# Mutating a minibinder against Dictyostelium nuclear transport factor 2

The target, nuclear transport factor 2 from Dictyostelium: MQSVDPQVVGVGKQFVEHYYGIFDSNRAGLTQIYQQQTTLTWEGKFLSGADAIVKHIVELPFQQTNRKINSIDCQQTYQPGIMITVTGTLIIDGEAKNQLKFVQVFNLASNNGSFLLINDFFRLVLD

The starting minibinder, 64 residues long: QDLMTMSPEEVKEYARELLKNDPKFRRFVKKNPKEFREFMKSLDSLNKKEIFFELVDLLRKVRQ

Here is the predicted structure of the unmutated complex.
């Protein structure tokens, strides 16, 4: 019977909860997560490095986000690390009529007993 | 293109690219020319958040 190592799933889910906890409470705090070597593709726009990434996210034209997570899928990578795919629904500025489906992919690399975010992809899914 | 941060000029350019490259968008505009004209006209009076939500509303209608 094949399955993903529960520890891999546990780490990935904890990262997702931490990331969105910061994003949705005070997204300037994402400086704690993004690194100099991190790249983000946000709705097709490529950004490299923590400063550029956090500036872009802080400057998004809304005050507050909330979200409902629909799925989190995690796999160990050979780098080694963890690849995480998240689907969910984003609510901007408390307006439930403007629910936006999204997908986000995180690639975490193992580094000295911890994990670093190295790649990040964010897309709205318009249906 | 980052839908969340587009200026009026960027949205106009995006709409022109969709007319060129997206058959569903062309069909929507052909069926709804007044609605599309009003959308395009409104862009210069909206802030970025308003532009984003108007664009999302338009794109969802295209897919209906």

The site on the target combined hydrophobic side chains, including Trp42, Pro61, Phe62, Leu100, Leu124 and Leu126, with polar ones such as Glu43, His56, Asp93 and Asn98. The binder met it with its N-terminal loop and its fourth helix.

All structures and binding effects here were computed, and none was measured. Each variant was built on the best design so far, the incumbent, and compared with it.

## Arg60Ile

Looking at Arg60Ile, the predicted binding verdict was unfavorable. Arg60, on the binder's fourth helix, had hydrogen-bonded to the backbone of target Gln99, while isoleucine only grazed target Leu126. A short hydrocarbon side chain cannot donate that bond, which probably explains the loss.

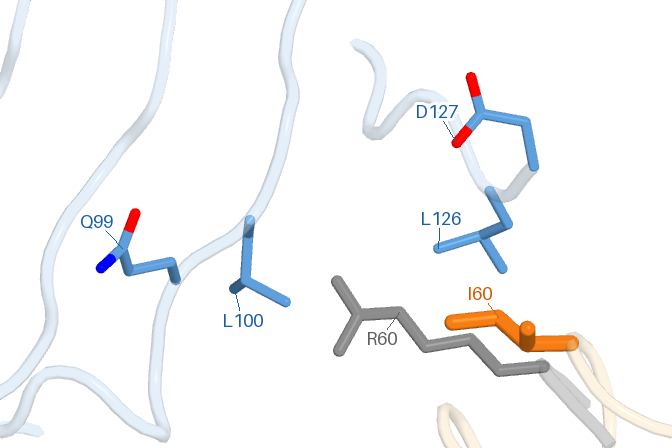
Arg60Ile near target Gln99 and Leu126, with the old side chain in gray, the new one in orange and target residues in blue. These views use one predicted model apiece and draw its polar contacts as dashes; some don't hold up in repeat predictions, and the text doesn't count them.

## Asp2Tyr

On a quick pass, Asp2Tyr seemed to hurt predicted binding. In the binder's N-terminal loop, Asp2 had rested against target Glu43 and hydrogen-bonded to target His56. Tyrosine lay against the target's Gly44 and Lys45 instead, and that packing apparently could not replace the polar link.

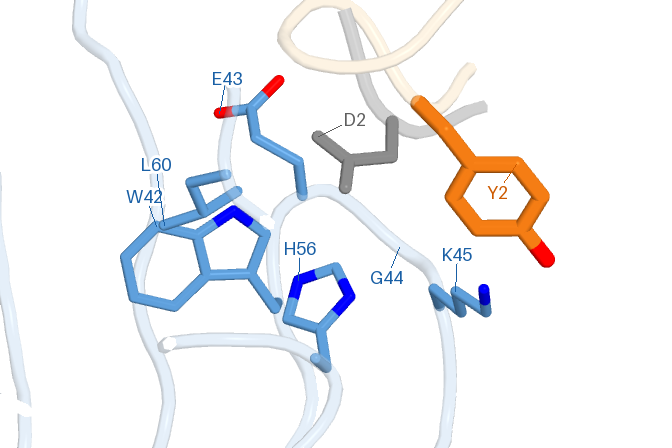
Asp2Tyr with target Glu43, Gly44, Lys45 and His56.

## Phe53Tyr and Leu59Phe

Taken together, Phe53Tyr and Leu59Phe were predicted to bind less tightly than the incumbent. On the fourth helix, Phe53 had packed against target Ile92 and Asn98. Tyrosine kept Asn98 but traded Ile92 for packing and a hydrogen bond with target Glu95. Phe59 met target Leu126, as leucine had. A new hydrogen bond was no guarantee of improvement, though neither mutation could be blamed individually.

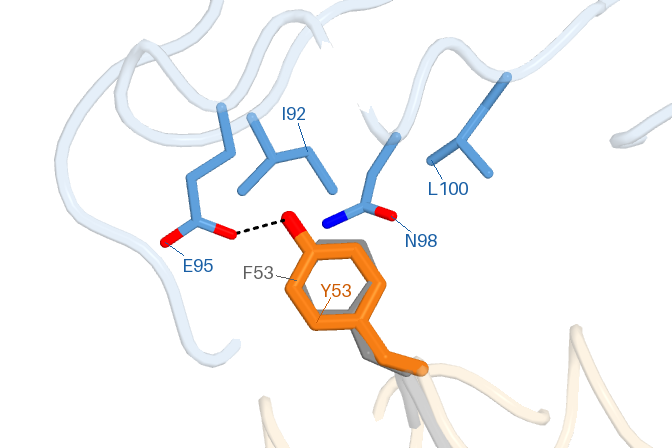
Phe53Tyr with target Ile92, Glu95 and Asn98.

## Lys49Gln

For Lys49Gln, the computed verdict was unfavorable. Lys49, also on the fourth helix, had lain against target Pro61 and Phe62 and formed a salt bridge with target Asp93. The variant could not be placed reliably, so its contacts were unknown, but neutral glutamine cannot make a salt bridge.

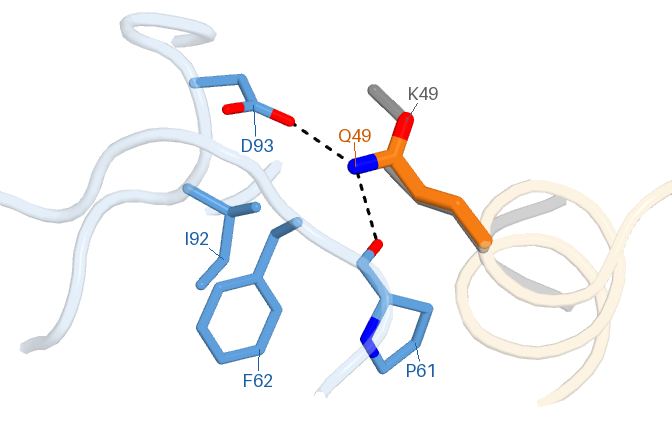
Lys49Gln with target Pro61, Phe62 and Asp93.

## Leu3Ile

A first look at Leu3Ile suggested that it helped predicted binding. Leu3, in the N-terminal loop, had only brushed target Glu43 and Leu126, and isoleucine added a faint touch on target Leu124. Nearby, binder Asp2 gained contact with target Lys45, while binder Met4 lost target Leu60. These small shifts did not clearly explain the gain. The variant became the incumbent.

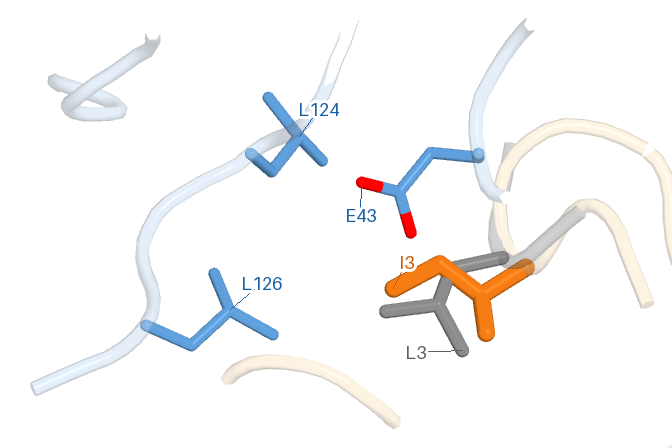
Leu3Ile with target Glu43, Leu124 and Leu126.

## Lys24Arg

Taken alone, Lys24Arg was predicted to bind about as tightly as the incumbent. The position lay on the binder's second helix, where neither residue made lasting contact with the target, and the swap preserved the positive charge. It was not kept.

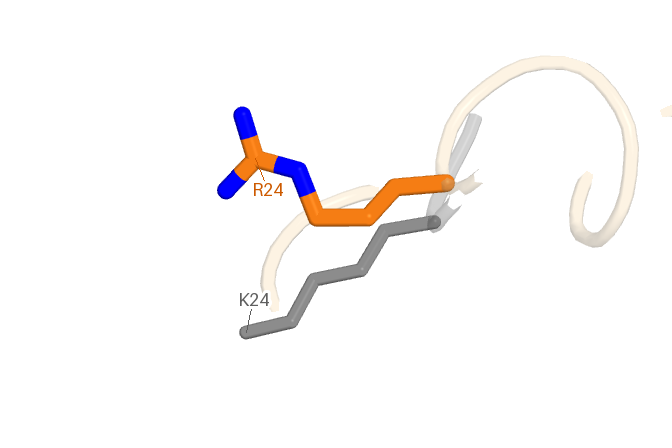
Lys24Arg, with no target residue close enough to be drawn.

## Arg60Ile on the Ile3 background

Looking at Arg60Ile in this setting, the modelled verdict was unfavorable. Isoleucine now packed against target Leu126 and Asp127, and binder Phe53 picked up target Leu100. The hydrogen bond to the target's Gln99 backbone was still missing, suggesting that it mattered more than the added packing.

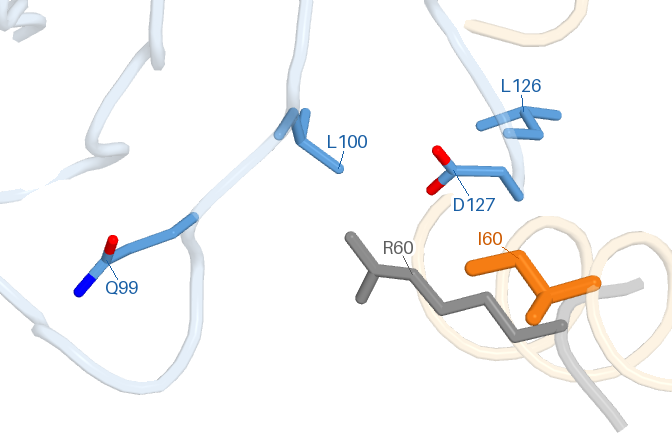
Arg60Ile with target Gln99, Leu126 and Asp127.

## Phe53Leu

On a quick pass, Phe53Leu seemed neutral for predicted binding. The smaller leucine kept target Asn98 but let go of target Ile92, and binder Phe52 lost a contact with target Phe62. The aromatic ring at 53 thus appeared dispensable, but the incumbent stayed.

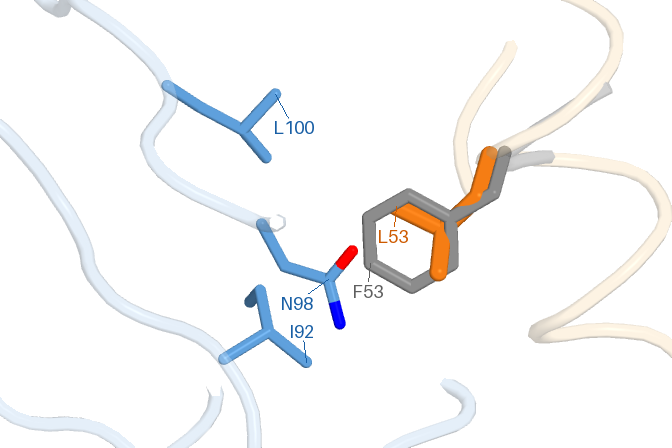
Phe53Leu with target Ile92, Asn98 and Leu100.

## Val11Ile and Lys48Ala

As a pair, Val11Ile and Lys48Ala were expected to bind less tightly than the incumbent. Position 11, on the binder's first helix, had no steady contact either way. On the fourth helix, Ala48 still touched target Pro61, as lysine had.

Elsewhere, binder Met4 gained target Glu43, but binder Phe52 lost target Phe62 and binder Arg63 lost its hydrogen bond to the target's Leu126 backbone. The cost could not be pinned on either mutation.

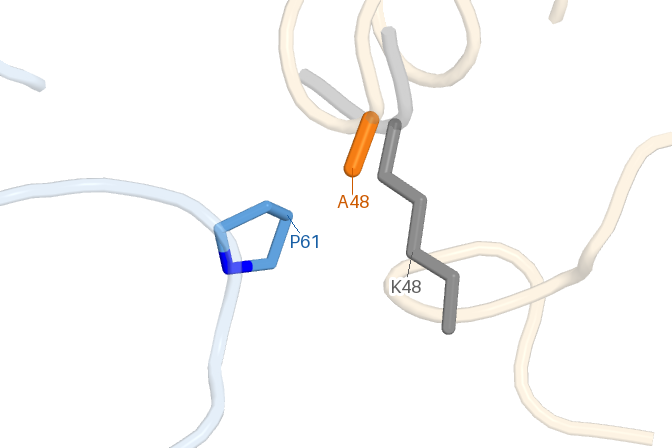
Lys48Ala beside target Pro61.

## Arg60Phe

For Arg60Phe, the predicted verdict was strongly unfavorable, and no dependable binding pose emerged. Like isoleucine, phenylalanine cannot make the binder's side-chain hydrogen bond to target Gln99. Its rigid ring may also have been harder to accommodate.

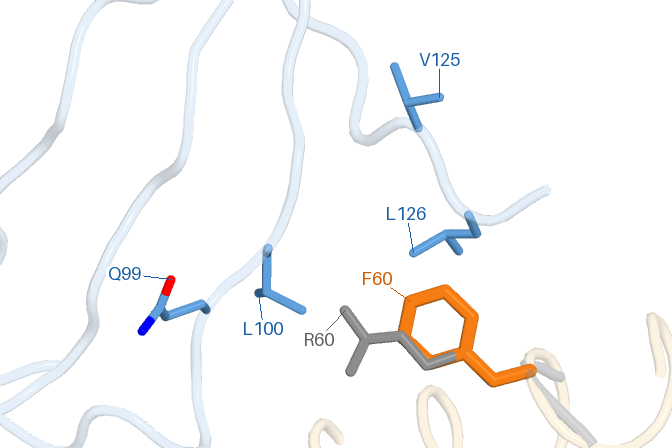
Arg60Phe with target Gln99, Leu100, Val125 and Leu126.

## Lys24Arg and Phe52Met

At first pass, Lys24Arg with Phe52Met seemed to help predicted binding. Position 24 again made no steady contact. On the fourth helix, Phe52 had packed against target Phe62, Leu100 and Leu124, and methionine retained only Leu100. Meanwhile, binder Ile3 settled onto target Leu124, binder Met4 onto target Glu43 and binder Phe53 onto target Leu100, although binder Arg63 lost its backbone hydrogen bond.

Since Lys24Arg alone had been neutral, Phe52Met was the likelier cause. Flexible methionine may have let its neighbors fit better. Both mutations entered the incumbent.

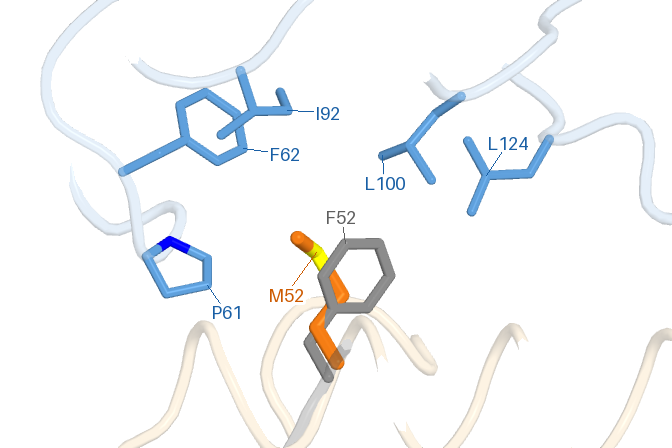
Phe52Met with target Phe62, Leu100 and Leu124.

## Phe53Leu on the Met52 background

Added on its own, Phe53Leu was now predicted to bind more tightly than the incumbent. Leucine gave up target Ile92 and Leu100 and kept Asn98. Binder Met52 gained target Pro61 and Phe62, and binder Lys49 packed against target Asp93, while binder Thr5 lost target Leu60.

The mutation had been neutral beside Phe52, so its value seemed to depend on context. Perhaps smaller or more flexible side chains at both positions let the helix sit more snugly. It was carried forward.

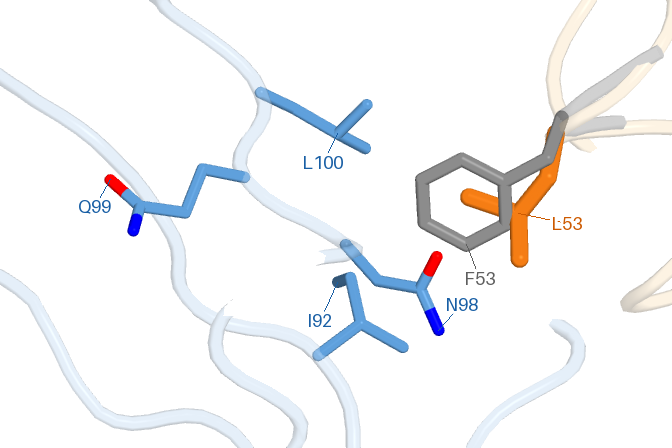
Phe53Leu with target Ile92, Asn98 and Leu100.

## Asp2Asn and Arg63Asp

Looking at Asp2Asn with Arg63Asp, the computed verdict was unfavorable. Asn2 stayed against target Glu43 but lost the hydrogen bond to target His56, as tyrosine had. At the end of the fourth helix, Arg63 had packed against target Leu126, which the short aspartate hardly reached. Either loss could have been responsible.

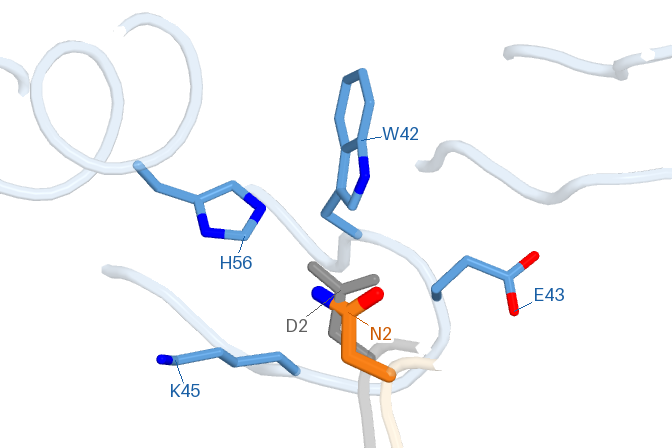
Asp2Asn with target Glu43 and His56.

## Met4Lys

A quick pass on Met4Lys suggested severe harm to predicted binding. Met4, in the N-terminal loop, had nestled against target Trp42, Glu43 and Leu124, and the variant had no trustworthy pose. Lysine is similarly long and flexible, but placing its charge in such a largely hydrophobic spot was probably costly.

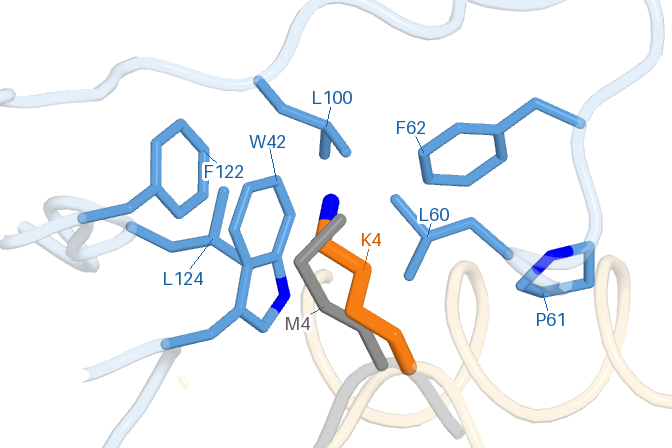
Met4Lys among target Trp42, Phe62, Phe122 and Leu124.

## Lys49Asp

Taken alone, Lys49Asp was expected to bind far less tightly than the incumbent. By this stage, Lys49 formed salt bridges with target Asp93 and Glu95. Aspartate still touched target Pro61 but put a negative charge near Asp93. Binder Asp2 also lost target Glu43, and binder Met52 lost target Phe62.

Removing the charge with glutamine had hurt, and reversing it hurt badly, consistent with an acidic patch that wants a positive partner.

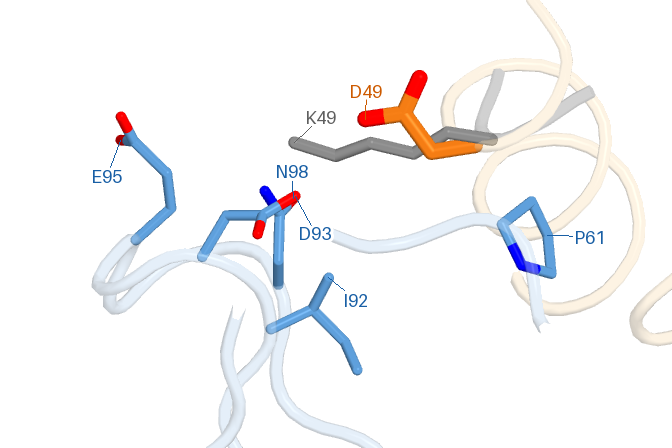
Lys49Asp with target Pro61, Asp93 and Glu95.

## Leu53Asn and Leu59Trp

For Leu53Asn with Leu59Trp, the modelled verdict was strongly unfavorable. The binder's Leu53 had rested on target Asn98 and its Leu59 on target Leu126, but the variant could not be positioned with confidence. Asparagine is polar and a poorer helix former, and tryptophan is much bulkier, so either might have disturbed the fit.

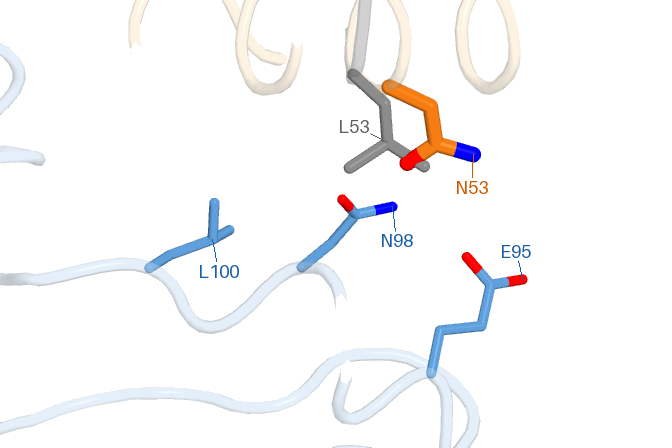
Leu53Asn with target Glu95, Asn98 and Leu100.

## Met4Leu and Leu59Tyr

On a quick pass, Met4Leu with Leu59Tyr seemed to hurt predicted binding badly. Leu4 kept target Trp42 and Leu124 and traded target Glu43 for Leu60, while Tyr59 stayed on target Leu126. Elsewhere, binder Met52 lost target Pro61 and Phe62, and binder Arg60 lost its packing on target Leu126. Branching at 4 or bulk at 59 may have shifted the binder, but the effects could not be separated.

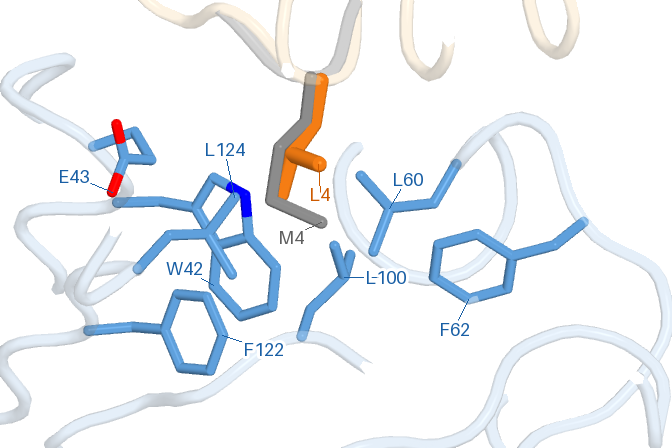
Met4Leu with target Trp42, Glu43, Leu60 and Leu124.

## What this target wants from a binder

The best design carried Leu3Ile, Lys24Arg, Phe52Met and Phe53Leu. It was predicted to bind far better than the start, with a confidently modelled interface.

Its sequence: QDIMTMSPEEVKEYARELLKNDPRFRRFVKKNPKEFREFMKSLDSLNKKEIMLELVDLLRKVRQ

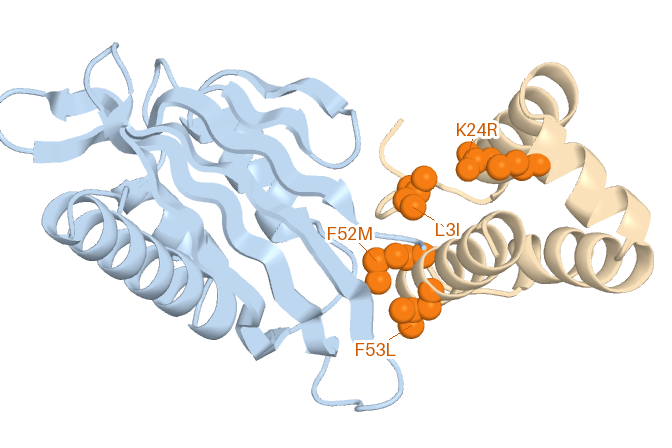
The final complex, with the target in pale blue, the binder in pale orange and side chains that differ from the start as orange spheres.

In the binder's N-terminal loop, the predictions favored methionine at 4 against target Trp42 and Leu124, isoleucine at 3 beside the same Leu124, and aspartate at 2 to hydrogen-bond with target His56.

On the fourth helix, they favored a positive lysine at 49 facing target Asp93 and Glu95, and arginine at 60 to reach the target's Gln99 backbone. Between these, methionine at 52 and leucine at 53 did better than the original phenylalanines, covering target Pro61, Phe62 and Asn98. Binder Lys48 on target Pro61, and binder Leu59 and Arg63 on target Leu126, completed the interface, though none was mutated alone.

The predictions argued against a positive charge at binder position 4, a neutral or acidic residue at 49, hydrophobic replacements at 60, and losing the hydrogen bond from position 2. Every variant with an aromatic residue at 59 also fared worse, although each carried a second mutation. Overall, they favored keeping the polar anchors and fitting modest, adaptable hydrophobic side chains between them.